Target, a Dabb family protein from Streptomyces, possibly a single domain of it: MIIHTLVFSFSDAMSDAERNQFFVEMDDVILGSGLAEKIDHKPHLRLPDDDYAPVFVSSAIAEISCKDLPTLQKLTGYPELGKFRDKWQAKYPYKVIWVNHEKLTV

Starting binder, a 121-residue nanobody: QVQLQESGGGLVQAGGSLRLSCAASGTTFKIYTMGWYRQAPGKEREFVAAIAYDGSPDYADSVKGRFTISRDNAKNTVYLQMNSLKPEDTAVYYCAVIIRDEEENTSYLYWGQGTQVTVSS

The two are predicted to dock like this:
């Protein structure tokens, strides 16, 4: 099991409803590829100390579960995922960072 | 555990029709998307058709106009009506469902065991 973890920084112009729609569409595209088994995403939880962040706080985190690394590589090339990214980047430019890793131990 | 029960596969002559069914059980969550994928010998599994909870369908280009997907939300069952079948449609057909836990923002893909469809010349 390989995890592709993403951290998103959304535009302030992107409402909570539009962020929810982004993730609903992302889940459908990624799971619809048949290459991922599970997607889990959570919004950032606001704390008062966020006002002191020297740069910014991120908007949300997502974890995409794939069987193995070759399967994740195929997912990154899935054409419908590219179309999804192009659509939302044109509408609301956003930043994303990611890491590919094994499950964190419990 | 979500369980998918497929039926309706078999052998049919080219130009013929088959109707696939798949019933999902073992969940209290809404099933957002139900669909069909297929895998021919020596090929990768490919998308065939999917239908959203609201009945909105989507089809692969290779099956548009020949296949019709539908669902019965009360029975958590998806159907694939396959008309004008061609030898190229020969494959194992897999039912799949997307289940979403809205409170946890978690989505899962579950697979059926597959049913063989064979289209003879």
């Amino acid at each position: 099991m390989i995890i592709h973890t993403l951290v998103f920084s959304f535009s302030d112009a992107m409402s909570d409803a539009e962020r929810n729609q982004f993730f609903v569409e992302m889940d459908d595209v990624i799971l619809g590829s048949g290459l991922a088994e599970k997607i889990d995403h959570k919004p950032h939880l606001r704390l008062p100390d966020d006002d002191y962040a020297p740069v910014f706080v991120s908007s949300a985190i997502a974890e995409i579960s794939c069987k193995d690394l070759p399967t994740l590589q195929k997912l990154t090339g899935y054409p419908e995922l590219g179309k999804f990214r192009d659509k939302w980047q044109a509408k609301y430019p956003y930043k994303v960072i990611w890491v590919n890793h094994e499950k964190l131990t419990v | 555990q979500v369980q998918l029960q497929e039926s309706g596969g078999g052998l049919v002559q080219a130009g013929g029709s088959l109707r696939l069914s798949c019933a999902a059980s073992g969940t209290t969550f809404k099933i957002y998307t139900m669909g069909w994928y297929r895998q021919a010998p020596g090929k990768e599994r490919e998308f065939v058709a999917a239908i959203a909870y609201d009945g909105s369908p989507d089809y692969a280009d290779s099956v548009k106009g020949r296949f019709t997907i539908s669902r019965d939300n009360a029975k958590n069952t998806v159907y694939l009506q396959m008309n004008s079948l061609k030898p190229e449609d020969t494959a194992v057909y897999y039912c799949a469902v997307i289940i979403r836990d809205e409170e946890e923002n978690t989505s899962y893909l579950y697979w059926g065991q597959g049913t063989q469809v064979t289209v003879s010349s």

The site spans a target helix carrying D27, D28, L31 and G32, a turn at G34, and a strand from E37 to K42. The binder's CDR3 runs along that strand, pairing backbone to backbone through N105, S107 and L109, while its I98 rests on target L31 and its R100 forms a salt bridge with target D27. Residues are numbered sequentially along each chain, not by an antibody scheme. All structures and binding outcomes here are computational estimates, and none has been measured. Each mutant is made from, and compared with, the best design so far, called the incumbent.

Mutant 1, T33D in CDR1, is predicted to destabilize the complex severely. The threonine only grazes target D28, and the mutant has no reliable binding geometry. An aspartate here would put one carboxylate beside another, so repulsion is a likely cause.

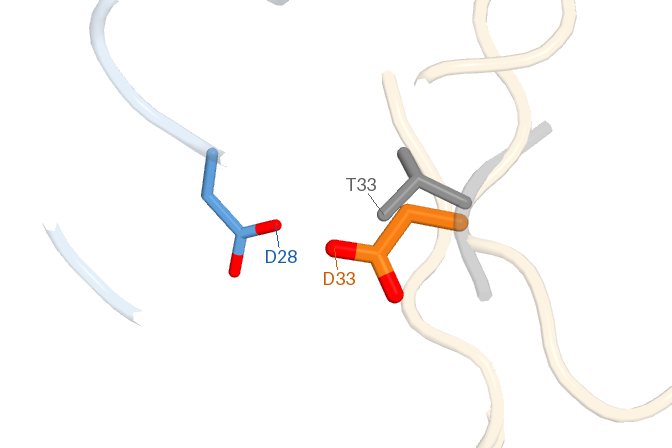
T33D beside target D28, with the mutant laid onto the incumbent's pose, the old side chain gray, the new one orange and target residues blue. The close-ups each come from a single predicted structure, whose polar contacts are dashed; the text counts only contacts that most of the models share.

Mutant 2 combines N105H and Y108D in CDR3 and ranks lower. N105 lies against target H41 and pairs with its backbone, while Y108 leans on target K38. The mutant cannot be placed with confidence. An aspartate might seem a good partner for that lysine, but it gives up the ring's broad surface, and either mutation could be responsible.

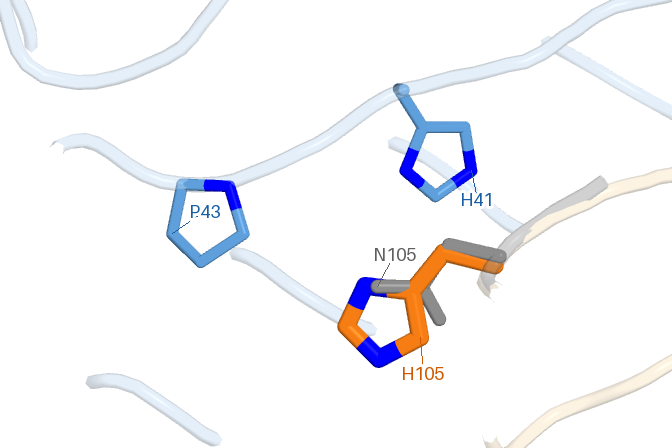
N105H with target H41 and P43.

For mutant 3, L109K, predicted binding is much weaker. This CDR3 leucine covers target L31 and G34 and shares a backbone hydrogen bond with target E37. With lysine, no dependable pose emerges, perhaps because a charged group is a poor fit for this nonpolar patch.

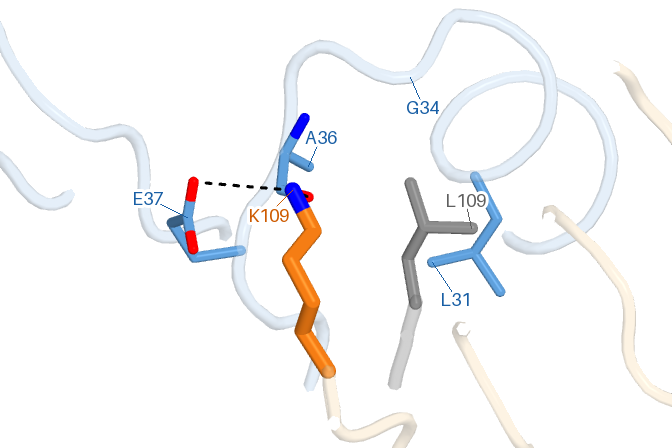
L109K with target L31, G34, A36 and E37.

Mutant 4, S107F, is predicted to be very damaging. The serine sits against target D27 and hydrogen-bonds to it, while its backbone pairs with target I39. The mutant's placement is uncertain. Phenylalanine removes the hydroxyl and probably needs more room than exists between the target's helix and strand.

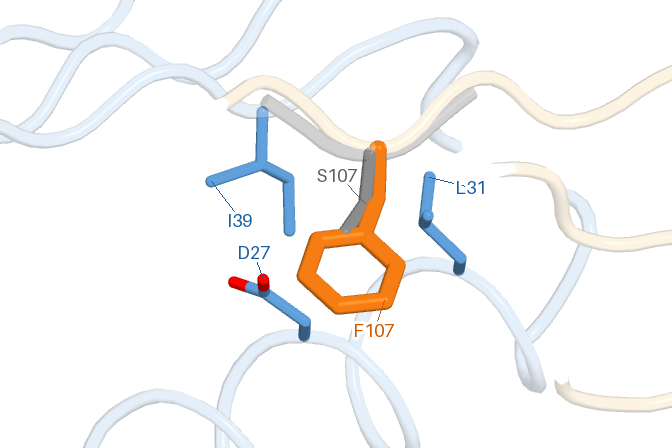
S107F laid onto the incumbent's pose, with target D27, L31 and I39.

Mutant 5, F29S in CDR1 with A52G in CDR2, ranks about level with the incumbent. Neither position holds a consistent target contact before or after, which may be why trimming both is tolerated. Elsewhere, binder L109 trades its contact with target L31 for one with E37, and binder Y37 stops resting on target G32. The starting design remains the incumbent.

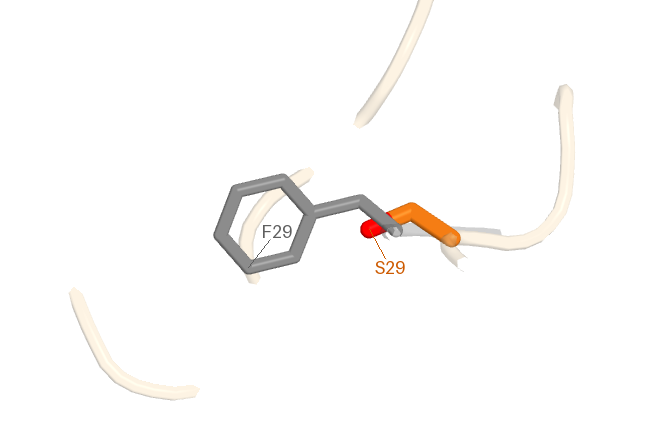
F29S, with no target residue near enough to draw.

Mutant 6 carries E104V, S107Y and Y108T and ranks far lower. In the incumbent, these CDR3 positions supply a backbone hydrogen bond to target K42, the contacts with target D27 and I39, and a surface against target K38. No trustworthy complex is modelled. Another aromatic ring at 107 is a suspect, though the mutations cannot be separated.

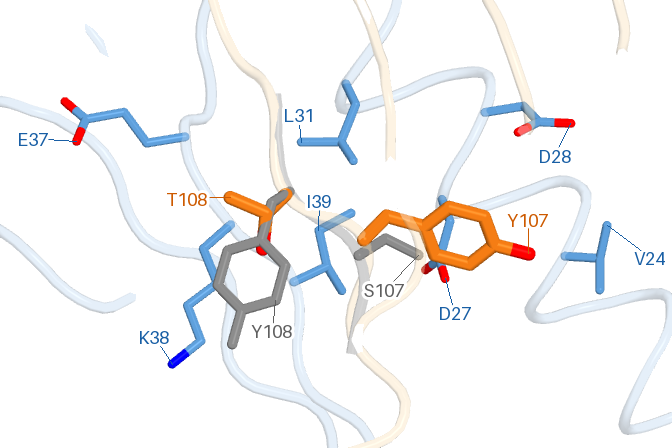
S107Y and Y108T laid onto the incumbent's pose, with target V24, D27, D28, L31, E37, K38 and I39.

Mutant 7, Y108R, is predicted to stabilize the complex. Arginine keeps the tyrosine's contact with target K38, despite bringing like charges close together. Binder E104 gains a salt bridge to target K42, and binder Y37 no longer rests on target G32. The long side chain may lie along the lysine and also suit the acidic E37 and D40 of the target strand, but no bond to either appears, so the gain is only partly explained. This mutant becomes the incumbent.

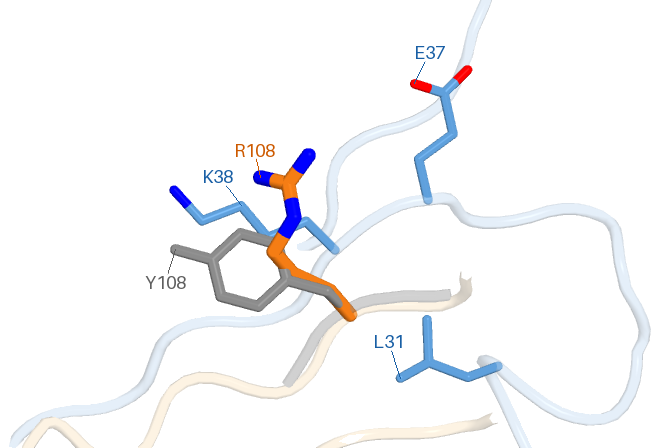
Y108R with target L31, E37 and K38.

Mutant 8, I98N in CDR3, is predicted to be very harmful. Isoleucine makes a hydrophobic contact with target L31, and with asparagine the binder has no well-defined position. As at 109, a polar replacement probably leaves that leucine without a suitable partner.

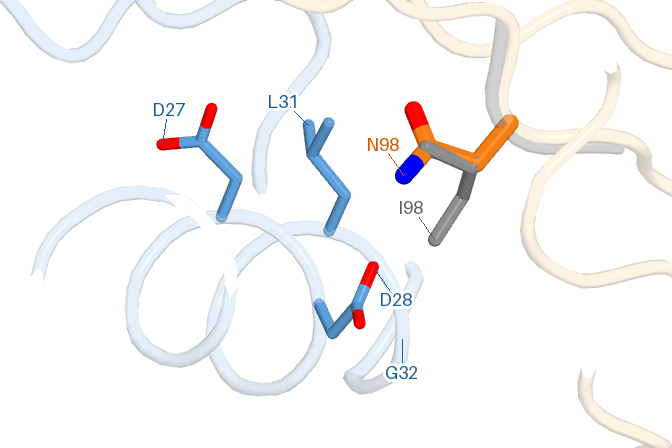
I98N laid onto the incumbent's pose, with target D27, D28, L31 and G32.

Mutant 9 brings together Y32P in CDR1 with A52I and D54N in CDR2, and it ranks higher. Proline gives up the tyrosine's contact with target V24, but I52 now reaches target D28, and binder Y53 settles onto target V24, E25 and D28. Position 54 has no lasting contact in either form, though losing a negative charge may help near this acidic helix. CDR2 appears to take over from CDR1 here, with no single mutation shown to be the cause. All three carry forward.

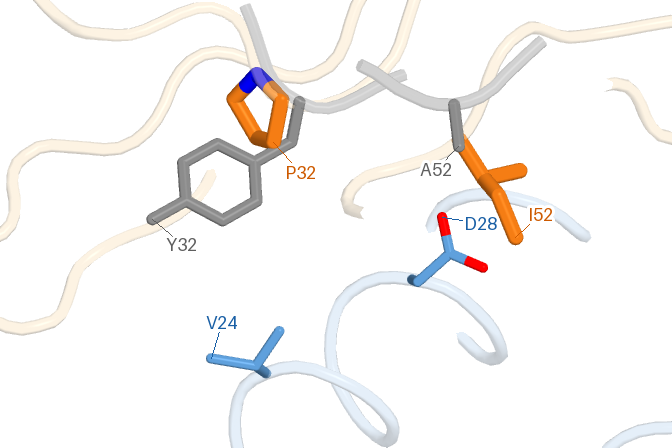
Y32P and A52I with target V24 and D28.

With mutant 10, S107D, predicted binding is far weaker, and the pose is unresolved. Aspartate is much smaller than the rings tried here, but it replaces a hydrogen-bond donor to target D27 with a like charge. Position 107 seems sensitive to chemistry as well as size.

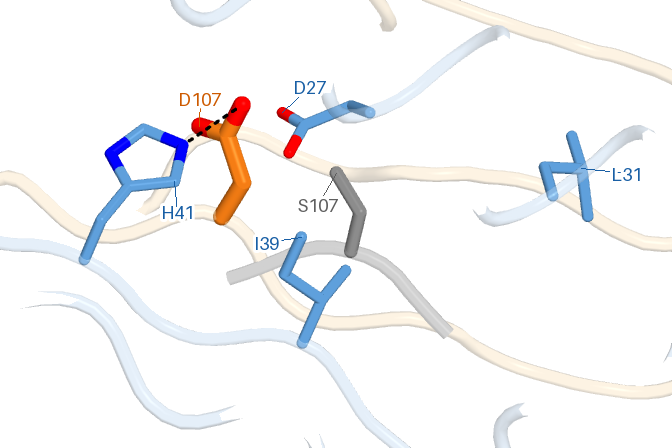
S107D with target D27, L31, I39 and H41.

Mutant 11, D58N in CDR2, ranks much lower. The aspartate has no regular contact, whereas asparagine hydrogen-bonds to the backbone of target S33 and touches target Y78. Binder F47 also meets target S33 and G34, and binder E44 switches its salt bridge from target K74 to K67. Against this, binder Y37 loses its hydrogen bond to the backbone of target G32, and I52 leaves target D28. These exchanges do not clearly explain so large a drop.

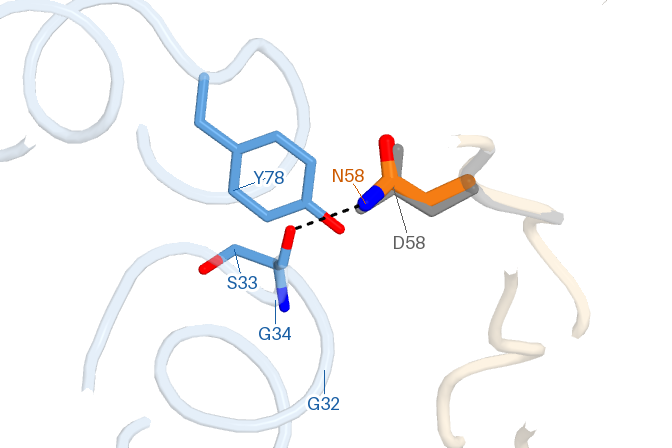
D58N with target G32, S33, G34 and Y78, the incumbent laid onto the mutant's pose.

Mutant 12, Y53F with L109V, is predicted to destabilize the complex strongly. Y53 lies across target V24, E25 and D28, and L109 covers target L31 and G34. Both mutations look conservative, yet no convincing pose remains. The missing hydroxyl could matter, as could valine's shorter reach.

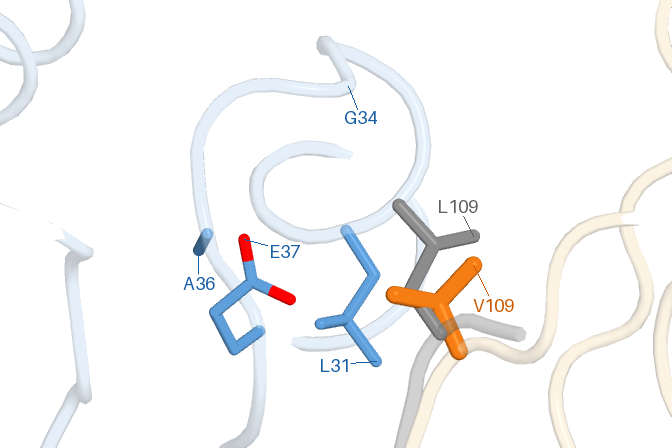
L109V with target L31, G34, A36 and E37.

Mutant 13, N105I with S107R, is predicted to be highly damaging. Both positions pair with the target strand, at H41 and I39 respectively, and the mutant cannot be docked reliably. Arginine could complement target D27 in charge, but its bulk may not fit, as inferred for the aromatic rings. The branched isoleucine may also contribute.

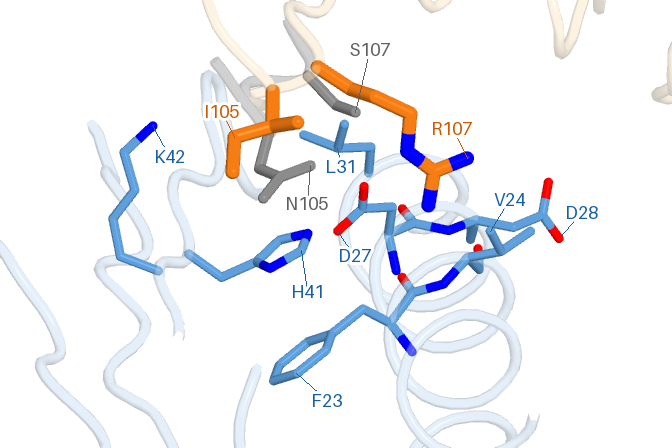
S107R and N105I laid onto the incumbent's pose, with target F23, V24, D27, D28, L31, H41 and K42.

For mutant 14, E104Q with N105D, predicted binding is weaker. Q104 keeps the backbone hydrogen bond to target K42 but loses the salt bridge. D105 takes over that bridge, touching K42 while retaining the contacts with target H41. The charge has simply moved along the loop, and the contacts leave the loss unexplained.

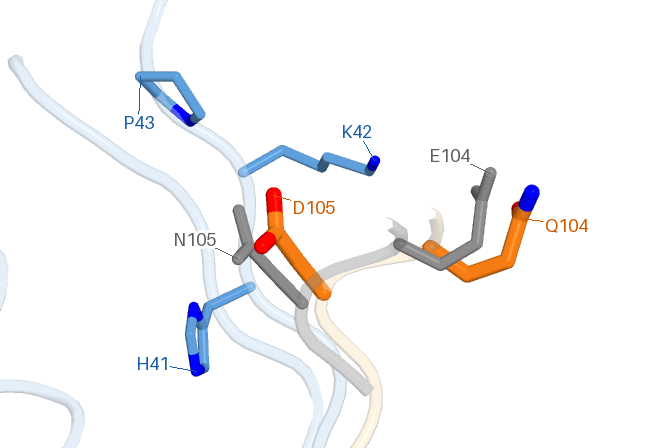
N105D and E104Q with target H41, K42 and P43.

Mutant 15, N105G, is predicted to be advantageous. Glycine gives up the side-chain contact with target H41 but preserves the backbone pairing. Binder E103 takes over the backbone hydrogen bond to target K42 from E104, whose salt bridge disappears. The loop may benefit from glycine's freedom to bend, which would fit the lower ranks of mutants carrying histidine, isoleucine or aspartate here, although each had a second mutation. G105 joins the incumbent.

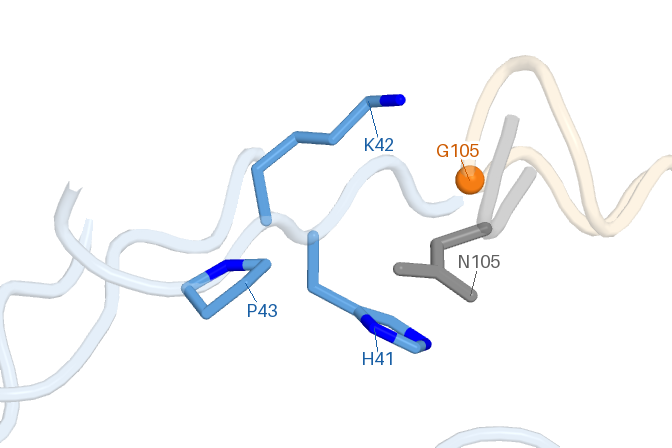
N105G with target H41, K42 and P43.

Mutant 16 pairs Y53F with R108L and ranks far lower. F53 still touches target V24, E25 and D28, and L108 still touches target K38, now without the charge clash. Binder R100 gains a contact with target V24, and E104 reclaims target K42 from E103. Little in these contacts accounts for the drop. The lost hydroxyl or the lost positive charge might matter on this largely acidic surface.

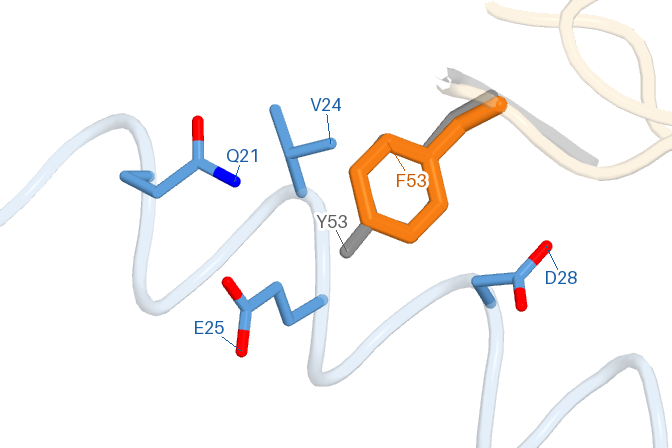
Y53F with target Q21, V24, E25 and D28.

Mutant 17, D58N with R108K, is predicted to stabilize the complex. N58 again bonds to the backbone of target S33 and touches target Y78, while K108 lies against target K38 without arginine's close approach of charges. The pose shifts, and binder T33 gains hydrogen bonds with target D28. Binder E44 moves from target K74 to K67, Y37 loses its bond to target G32, and Y53 leaves target V24. D58N alone ranked much lower in mutant 11, so its effect seems to depend on context, which now includes both G105 and K108. Both mutations enter the incumbent.

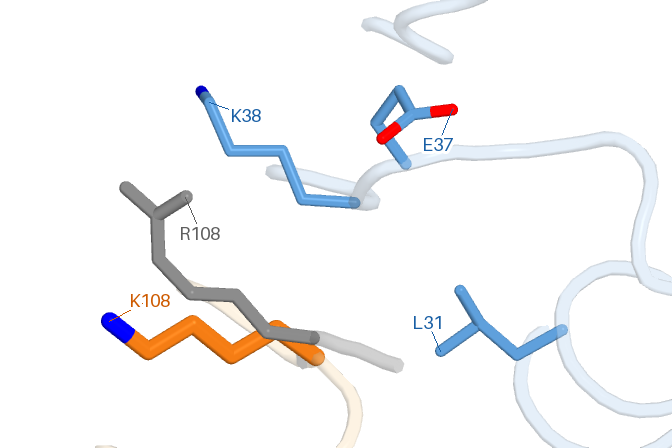
R108K with target L31, E37 and K38.

Mutant 18 tries T33D on this incumbent, and predicted binding is again much weaker. The threonine now hydrogen-bonds with both the side chain and backbone of target D28 and rests on target G32. No credible pose survives the mutation. Aspartate cannot donate hydrogen bonds as the hydroxyl does, and it probably repels D28, as inferred for mutant 1.

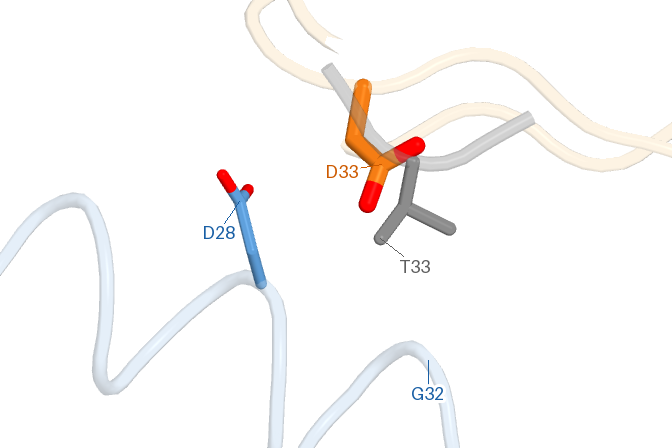
T33D with target D28 and G32.

The best design is mutant 17, which carries Y32P, A52I, D54N, D58N, N105G and Y108K relative to the start. It ranks far higher than the starting binder, and its interface is predicted with confidence.

Final binder: QVQLQESGGGLVQAGGSLRLSCAASGTTFKIPTMGWYRQAPGKEREFVAAIIYNGSPNYADSVKGRFTISRDNAKNTVYLQMNSLKPEDTAVYYCAVIIRDEEEGTSKLYWGQGTQVTVSS

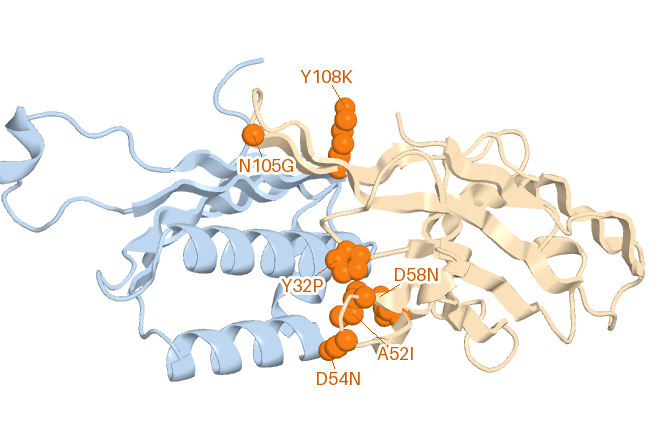
The whole final complex, with the target pale blue, the binder pale orange and side chains that differ from the start as orange spheres.

Along the target strand, the predictions favor a CDR3 that pairs through its backbone, with a flexible glycine at 105 opposite target H41 and a small hydroxyl-bearing serine at 107 that also bonds to target D27. Binder T106 and R100 add hydrogen bonds to target D40 and H41, though neither was varied. At 108, the higher-ranking designs carry a long, positive side chain, even though it lies against target K38.

On the helix, the predictions favor threonine at binder position 33 for target D28 and a hydrophobic residue at 98 for target L31. Leucine is also preferred at 109, although its contacts do not persist in the final pose. CDR2 extends the interface, with Y53 across target E25, D28 and V29, I52 against target G32 and E80, N54 and S56 bonded to target E80, and N58 bonded to the backbone of target S33. These CDR2 preferences are less certain, since they rest mostly on combined mutations.

The predictions argue against acidic side chains facing target D27 or D28, bulk at binder position 107, and polar or charged replacements beside target L31. They also caution against choosing a mutation for its new contacts alone, since a design can gain a salt bridge or hydrogen bond and still rank lower.